# Mutational analysis of an antibody Fv against a plasmid stabilization protein

The target is a plasmid stabilization protein from Verrucomicrobiota, or possibly one domain of it. Its binding site spans helix, strand and loop, mixing hydrophobic and charged side chains.

Target sequence: MKPYVFHREADEEFLEALRYYARISPELGGRFYDEMEKLLGDVRKAPLRYRVIRQPVRRHLSEIFPYALFYVDRPEDVWVLAVAHFRRKPLYWTHRLG

Starting Fv: VH: QVQLQQSGAELVKPGASVKLSCKASGYDITDYMMYWVKQRPGQGLEWIGEIMPLVGLTNFNEKFKSKATLTVDKSSSTAYMQLSSLTSEDSAVYYCTRPGKRDYWGQGTLVTVSA VL: DIQMTQSPASLSVSVGETVTITCRASENINDLLAWYQQKQGKSPQLLVYAADELKDGVPSRFSGSGSGTQYSLKINSLQSEDFGSYYCQHFYDLPRTFGGGTKLEIK

The two are predicted to dock like this:
Amino acid sequence: MKPYVFHREADEEFLEALRYYARISPELGGRFYDEMEKLLGDVRKAPLRYRVIRQPVRRHLSEIFPYALFYVDRPEDVWVLAVAHFRRKPLYWTHRLG
Amino acid sequence: QVQLQQSGAELVKPGASVKLSCKASGYDITDYMMYWVKQRPGQGLEWIGEIMPLVGLTNFNEKFKSKATLTVDKSSSTAYMQLSSLTSEDSAVYYCTRPGKRDYWGQGTLVTVSA
Amino acid sequence: DIQMTQSPASLSVSVGETVTITCRASENINDLLAWYQQKQGKSPQLLVYAADELKDGVPSRFSGSGSGTQYSLKINSLQSEDFGSYYCQHFYDLPRTFGGGTKLEIK
């Protein structure tokens, strides 16, 4: 399976969302964690499958939570730029590209 | 094979309540969201609300918030929608649906509110 | 609430024609829109997910496109089994509003 790297702000977004759902219930927090792991696994197995939003960034949507992974398929890894709620402003993560 | 089987047609009087069921088979009901959708005769689709069966968390279209109550019995894999204080405006077909890339729909339940 | 304005409300067309149905959202919905087909007397069924992802098993003559506030469903070379009603729905926010629908009738 292809290696992956989280941008620091994406890691923070993941943890923040996880805490939010866990405070509602531990069971919901666990389900959110499992869903994000599934999305990451999907992307690592097939990095080119998911919709290009703005070259080179692709988006993979959860069907259960209002969250998406934004990532770049790099030669050596999958670079996760954002763990984003659907309501976030479009392209808010663009500064993370450099 | 995934199937959503809905309860049979209801004929009810104004002011009464009705509880519609949607039995899920072929998958774990707690793994997906479920929507409820209204369709009046000859009319379009209206989103009533949704439930996360795992924890019973619900969200509603404000239009239906005081009309509909959504619940799930996880042990029987059955979702329910109760409609209260029925009027003629509530006469419709009601669908349950599992949304997503591989959607599934119940066959619909006709509710007729007649004096 | 996000309004979904769907047009046309009805359309009478012949087999083999190309049809375009449009859906306008009252605000940017970030491509988080689905298209459904409902044949008379049947439950709706998904055609297109997230604006342009064709559901497995849906004929390639169907396609979705658009971004921001403007979205389209296109049916190339219409077949007799394609008539019925078509609905868009966003899942960007709550409520998950449907468009008003398009009745596609055979001329």
């Amino acid at each position: 399976m292809k290696p992956y790297v989280f941008h620091r702000e994406a890691d923070e977004e993941f943890l923040e969302a996880l805490r939010y759902y866990a405070r509602i219930s531990p069971e919901l927090g666990g389900r959110f964690y499992d869903e994000m792991e599934k999305l990451l696994g999907d992307v690592r197995k097939a990095p080119l499958r998911y919709r290009v939003i703005r070259q080179p960034v692709r988006r993979h949507l959860s069907e259960i939570f209002p969250y998406a992974l934004f990532y770049v398929d790099r030669p050596e890894d999958v670079w996760v730029l954002a763990v984003a709620h659907f309501r976030r402003k479009p392209l808010y993560w663009t500064h993370r590209l450099g | 094979q995934v199937q959503l089987q809905q309860s049979g047609a209801e004929l009810v009087k104004p002011g009464a309540s009705v509880k519609l069921s949607c039995k899920a088979s072929g998958y774990d009901i707690t793994d997906y969201m479920m929507y409820w959708v209204k369709q009046r005769p000859g009319q379009g689709l209206e989103w009533i609300g949704e439930i996360m069966p795992l924890v019973g968390l619900t969200n509603f279209n404000e239009k239906f918030k005081s009309k509909a109550t959504l619940t799930v019995d996880k042990s029987s894999s059955t979702a329910y929608m109760q409609l209260s204080s029925l009027t003629s405006e509530d006469s419709a077909v009601y669908y349950c649906t599992r949304p997503g890339k591989r959607d599934y729909w119940g066959q619909g339940t006709l509710v007729t509110v007649s004096a | 609430d996000i309004q979904m304005t769907q047009s046309p409300a009805s359309l009478s067309v012949s087999v083999g024609e190309t049809v375009t149905i449009t859906c306008r959202a009252s605000e940017n919905i970030n491509d988080l829109l689905a298209w459904y087909q409902q044949k008379q007397g049947k439950s709706p069924q998904l055609l297109v997910y997230a604006a342009d992802e064709l559901k497995d098993g849906v004929p390639s003559r169907f396609s979705g496109s658009g971004s921001g506030t403007q979205y389209s469903l296109k049916i190339n070379s219409l077949q007799s089994e394609d008539f019925g009603s078509y609905y868009c729905q966003h899942f960007y926010d709550l409520p998950r509003t449907f468009g008003g629908g398009t009745k596609l009738e055979i001329k």

Numbering is sequential along each chain. Binder residues are marked VH or VL, and unmarked residues belong to the target. All structures and outcomes are computed, and none has been confirmed by experiment. Each variant is built on and compared with the baseline, the best design so far.

## VH K101L/R102S and VL A51V

Initially, VH Lys101 rests against Glu63 and makes a backbone hydrogen bond with it, while VH Arg102 grazes Glu63 and VL Ala51 grazes Arg51. With these mutations, predicted binding goes up sharply, and the variant becomes the baseline.

VH Leu101 keeps the backbone bond, VH Ser102 hydrogen-bonds to Glu63, and VL Val51 lies against Arg51. VL Tyr49 and VL Phe91 reach Leu61, although VL Glu27 loses its salt bridge to Arg87. Closer packing may explain the gain, which no single mutation can claim.

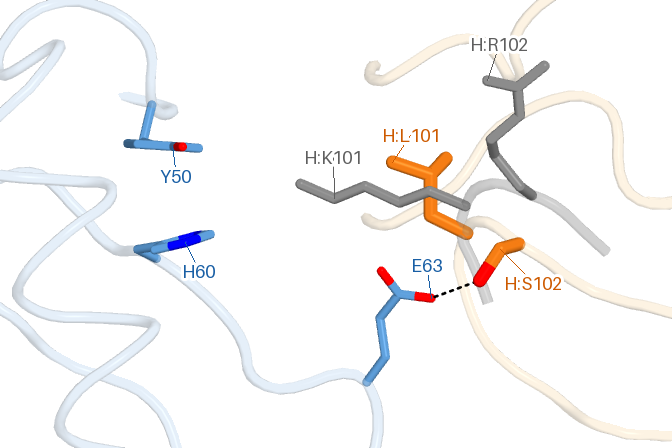
VH K101L/R102S near Tyr50, His60 and Glu63, with old side chains gray, new ones orange and target residues blue. Dashes in these pictures mark polar contacts in a single prediction; the text counts only contacts that most of the models share.

## VH M33R and VL A50V

VH Met33 lightly contacts Ile64, and VL Ala50 skims Arg51, Arg59 and Leu61. Introduced into the baseline, the pair produces a large loss in predicted binding.

VH Arg33 bonds to the Ile64 backbone and VL Val50 meets Leu61, but VH Ser102 loses its bonds to Glu63 and VL Asn28 leaves Pro90. The new contacts may form at the expense of better ones.

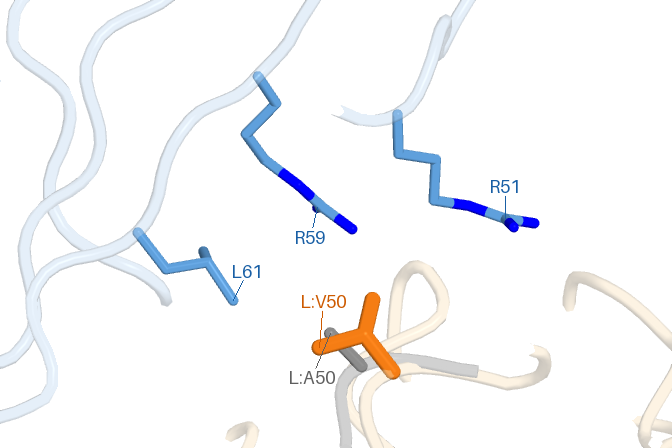
VL A50V beside Arg51, Arg59 and Leu61.

## VH L101K and VL E53D

VH Leu101 has a backbone hydrogen bond with Glu63, whereas VL Glu53 has no persistent target contact. The modelled interaction gains strength over the baseline, and both mutations are carried forward.

The restored VH lysine keeps that bond, VL Asp53 stays out of contact, and VH Ser102 loses a bond to Glu63. These contacts do not explain the gain.

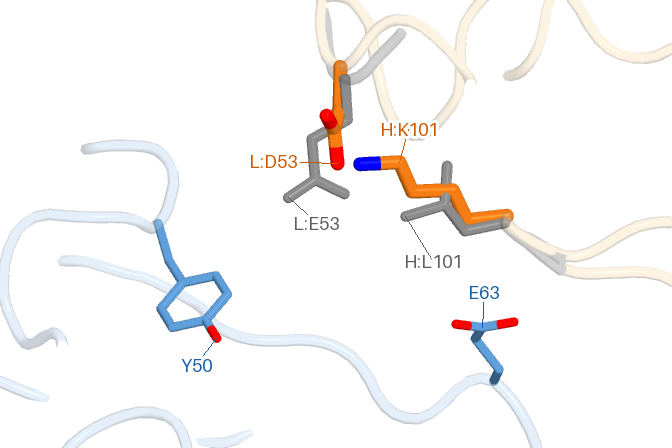
VH L101K and VL E53D, with Tyr50 and Glu63.

## VH M34I and VL R96Y

Neither VH Met34 nor VL Arg96 steadily touches the target. Set against the baseline, the variant proves superior in predicted binding and replaces it.

The new residues also lack steady contacts, but VH Ser102 regains its bond to Glu63 and VL Asp31 settles against Arg51. The benefit may be indirect, through loop positioning.

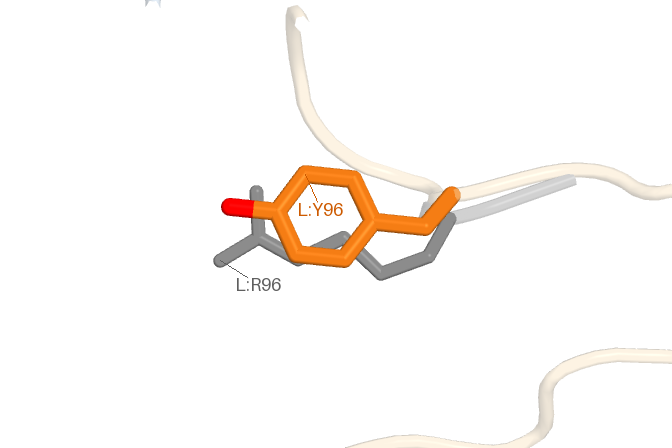
VL R96Y, with no target residue near enough to draw.

## VH L54F and VL L32F

VH Leu54 lies against Glu27, Leu28 and Arg31, and VL Leu32 against Arg59, Leu61 and Phe86. With phenylalanine at both positions, computed binding falls steeply.

The rings keep the same partners, but a VH Ser102 bond to Glu63 and the VL Asp31 packing against Arg51 disappear. One or both sites may be too tight for a ring.

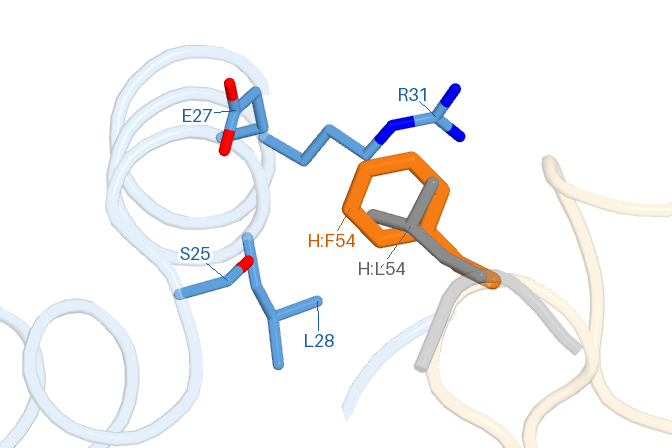
VH L54F beside Glu27, Leu28 and Arg31.

## VH D31Q/L54I/S102K

VH Asp31 forms a salt bridge with Arg31, VH Leu54 covers the helix there, and VH Ser102 bonds to Glu63. Together, the mutations produce a large predicted loss.

VH Gln31 substitutes hydrogen bonds for the bridge, VH Ile54 retains its partners, and VH Lys102 hardly reaches Glu63. VH Thr30 also loses its bonds to Arg31, so a weaker hold on that arginine is a plausible cause.

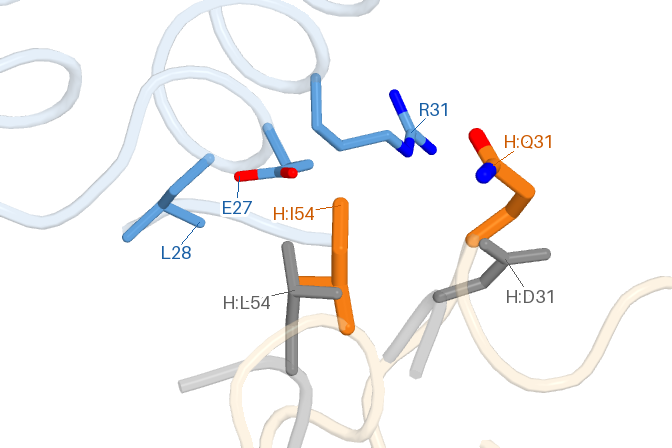
VH D31Q/L54I beside Glu27, Leu28 and Arg31.

## VH S102K and VL D52E

VH Ser102 bonds to Glu63, and VL Asp52 forms a salt bridge with Arg51. The modelled interaction keeps about the strength of the baseline, which is retained.

VL Glu52 preserves the bridge, while VH Lys102 only brushes Glu63. The serine's bonds therefore appear dispensable, unless the mutations offset each other.

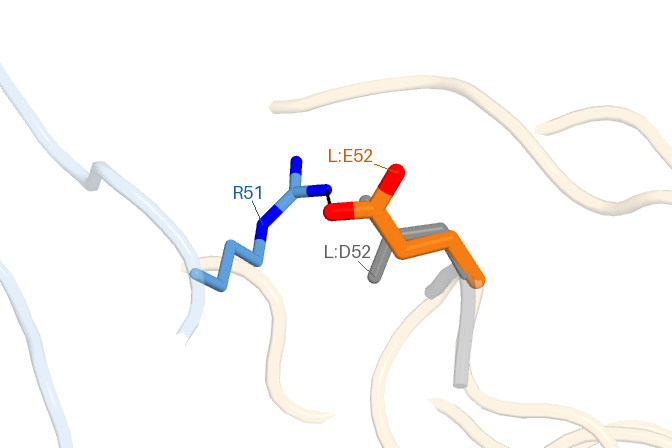
VL D52E beside Arg51.

## VH D31N and VL Y92W

VH Asp31 pairs with Arg31, while VL Tyr92 lies against Phe86 and Arg87 and bonds to the backbone of Arg87 and Arg88. Compared with the baseline, predicted binding is far inferior.

VH Asn31 offers Arg31 only a hydrogen bond. VL Trp92 still contacts Arg87 but bonds to the Phe86 backbone instead. The lost charge, the larger ring or both could be responsible.

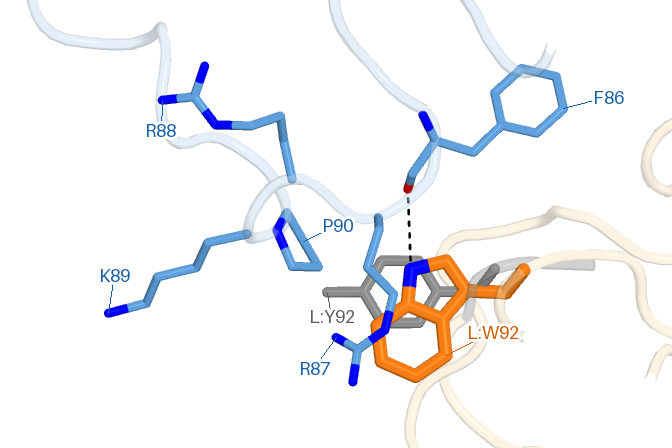
VL Y92W along the loop from Phe86 to Pro90.

## VH Y32E/K101L

VH Tyr32 rests on Ile64, and VH Lys101 has its backbone bond with Glu63. Expected binding drops sharply with this pair.

The Fv cannot be placed reliably, so its contacts are unknown. Because VH Leu101 is tolerated in an earlier baseline, suspicion falls on exchanging an aromatic ring for a charge beside hydrophobic Ile64.

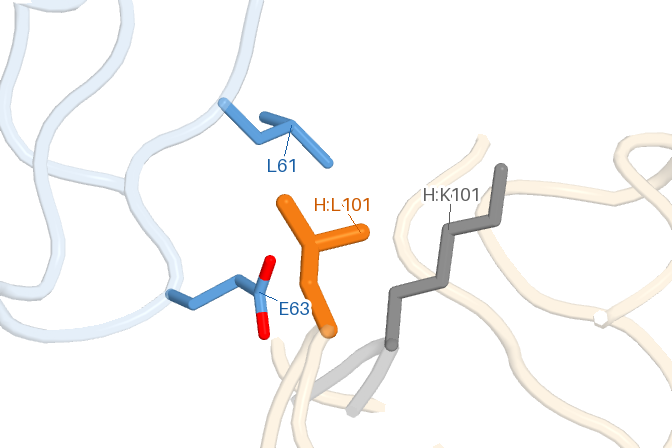
VH K101L overlaid on the baseline pose, near Leu61 and Glu63.

## VL V51A/D53E

VL Val51 leans on Arg51, whereas VL Asp53 has no steady partner. Reverting both produces a loss in predicted binding.

VL Ala51 scarcely reaches Arg51, VL Glu53 remains unengaged, and VL Asp31 loses its backbone bond with Arg59. Reduced packing is a likely contributor, though the valine's role is not isolated.

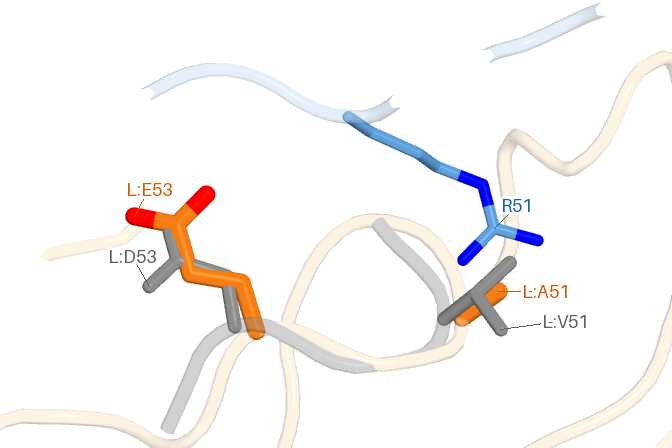
VL V51A/D53E near Arg51.

## VH L54K and VL L32F

VH Leu54 covers the helix around Leu28, and VL Leu32 contacts Arg59, Leu61 and Phe86. The modelled interaction loses much of its strength against the baseline.

No dependable binding geometry emerges. The earlier variant with VL Phe32 does retain one, suggesting that lysine beside hydrophobic Leu28 adds its own penalty.

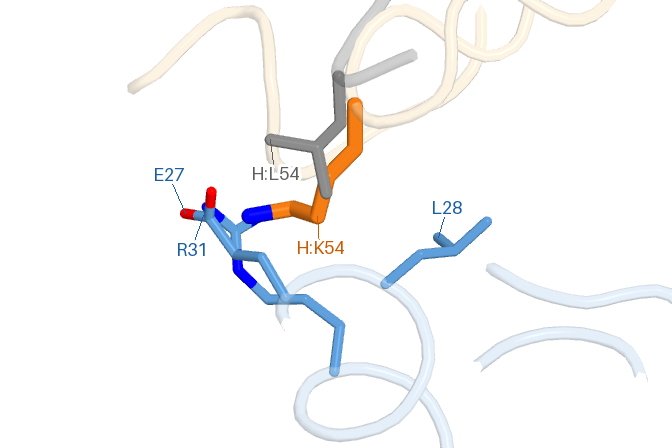
VH L54K overlaid on the baseline pose, near Glu27, Leu28 and Arg31.

## VL D31V/D52E

Both VL aspartates form salt bridges with Arg51, and VL Asp31 also has a backbone bond with Arg59. Set against the baseline, the variant's computed binding is far inferior.

Neither replacement holds a target contact, and VL Val51 leaves Arg51. Since VL D52E is tolerated alongside VH S102K, removing VL Asp31 is the likelier cause.

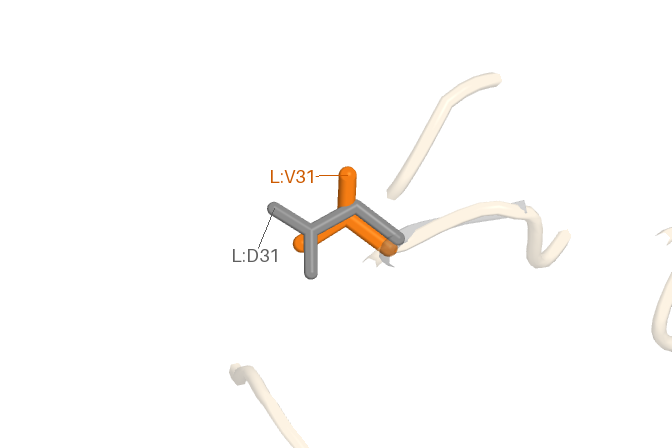
VL D31V, with the old binder overlaid on the new pose and no target residue near enough to draw.

## VL V51A/Y92F/Y96L

VL Val51 contacts Arg51, VL Tyr92 engages Phe86 to Arg88, and VL Tyr96 has no steady partner. Predicted binding goes down greatly with these mutations.

VL Ala51 largely releases Arg51, and VL Leu96 remains out of contact. VL Phe92 keeps the packing but, lacking a hydroxyl, loses the hydrogen bonds. Several small losses may be accumulating.

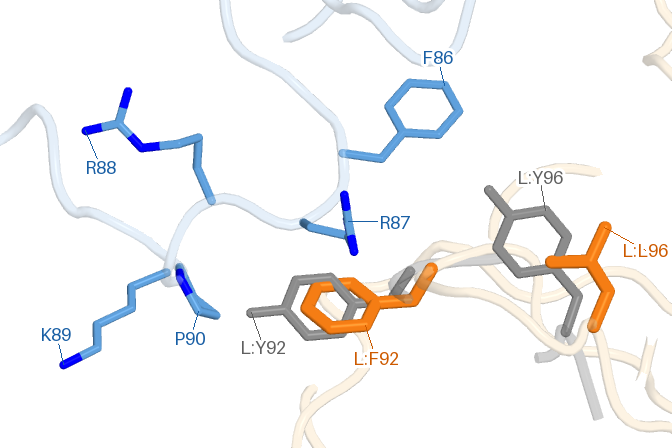
VL Y92F/Y96L with the loop from Phe86 to Pro90.

## VH L54A and VL L32K/Y92D

VH Leu54 covers Leu28, VL Leu32 covers Leu61 and Phe86, and VL Tyr92 also meets Phe86. Introduced into the baseline, the mutations produce a large predicted loss.

The complex is too uncertain for contacts to be assigned. Shrinking or charging these side chains probably leaves the target's hydrophobic surface poorly matched.

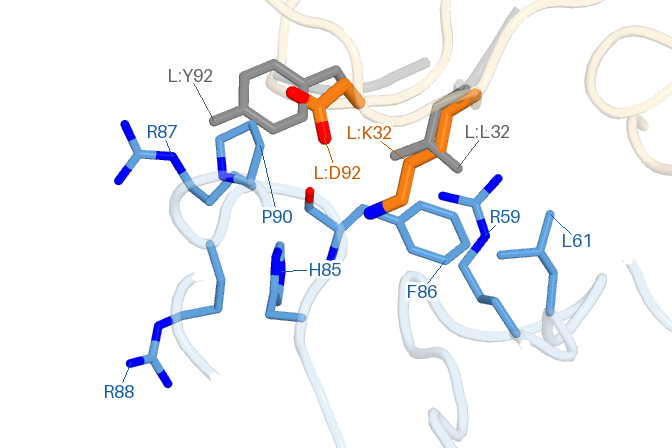
VL L32K/Y92D overlaid on the baseline pose, near Arg59, Leu61, Phe86 and Arg87.

## VH T30W/L54I

VH Thr30 hydrogen-bonds to Arg31, and VH Leu54 contacts Glu27, Leu28 and Arg31. The modelled interaction loses strength against the baseline.

VH Trp30 merely grazes Arg31, and VH Ile54 no longer reaches Leu28. Either change could loosen the hold on the helix.

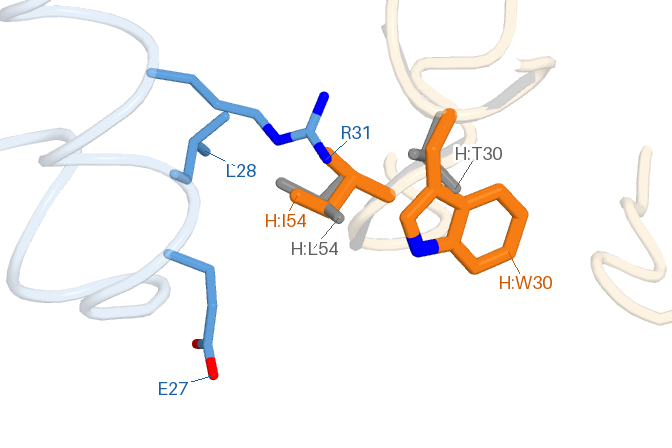
VH T30W/L54I beside Glu27, Leu28 and Arg31.

## VH L57A and VL D31L

VH Leu57 skims Ile24, while VL Asp31 engages Arg51 and Arg59. Compared with the baseline, the variant is predicted to be far inferior in binding.

The Fv shifts, neither new residue keeps a steady contact, and VH Met52 leaves Phe65. As with valine, a hydrophobic residue at VL 31 appears unable to replace the charge pairing.

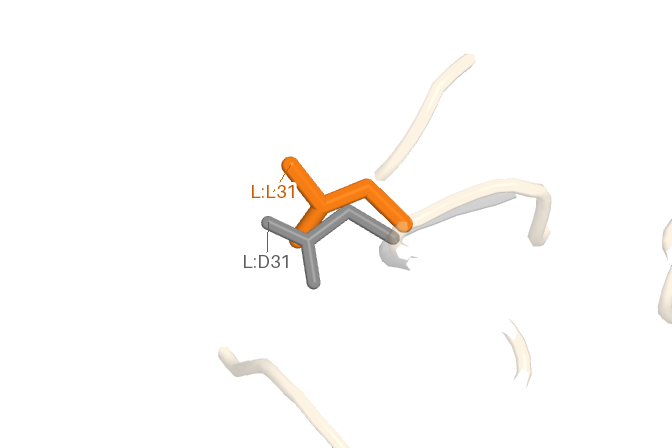
VL D31L, with the old binder overlaid on the new pose and no target residue near enough to draw.

## VH S102R and VL Y92F

VH Ser102 bonds to Glu63, and VL Tyr92 to the backbone of Arg87 and Arg88. Predicted binding stays about level, and the baseline is kept.

VH Arg102 forms a salt bridge with Glu63, while VL Phe92 loses the hydrogen bonds but contacts Phe86, Arg87 and Pro90. Either the hydroxyl matters little or the new contacts compensate.

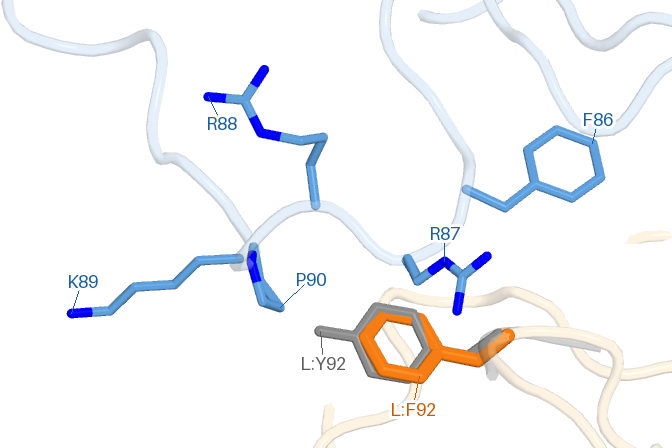
VL Y92F along the loop from Phe86 to Pro90.

## The resulting design and the target's preferences

The best design carries VH M34I/R102S and VL A51V/E53D/R96Y, and is predicted to bind far better than the starting Fv.

Final Fv: VH: QVQLQQSGAELVKPGASVKLSCKASGYDITDYMIYWVKQRPGQGLEWIGEIMPLVGLTNFNEKFKSKATLTVDKSSSTAYMQLSSLTSEDSAVYYCTRPGKSDYWGQGTLVTVSA VL: DIQMTQSPASLSVSVGETVTITCRASENINDLLAWYQQKQGKSPQLLVYAVDDLKDGVPSRFSGSGSGTQYSLKINSLQSEDFGSYYCQHFYDLPYTFGGGTKLEIK

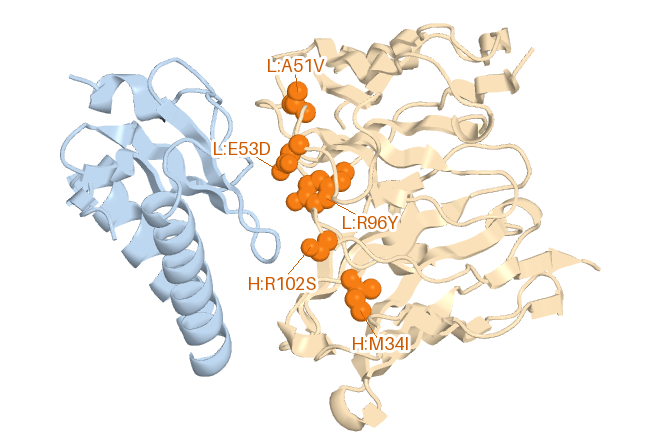
The final complex, with the target pale blue, the binder pale orange and side chains differing from the start as orange spheres.

The predictions favor acidic side chains opposite the target's arginines: VL Asp31 and an acid at VL 52 for Arg51, and VH Asp31 for Arg31. VL Asp93 pairs similarly with Arg87 but is untested. They also favor hydrophobic cover, with leucine at VH 54 over Leu28 and at VL 32 over Leu61 and Phe86, valine at VL 51 against Arg51, tyrosine at VH 32 on Ile64, and tyrosine or perhaps phenylalanine at VL 92 beside Phe86. Near Glu63, VH 102 appears to accept serine or a basic residue.

Because the mutations come in groups, individual preferences remain inferences. On that evidence, the predictions favor designs that avoid neutralizing Asp31 in either VH or VL, placing charges on the hydrophobic patches, or adding bulk at VH 30, VH 54, VL 32 and VL 92.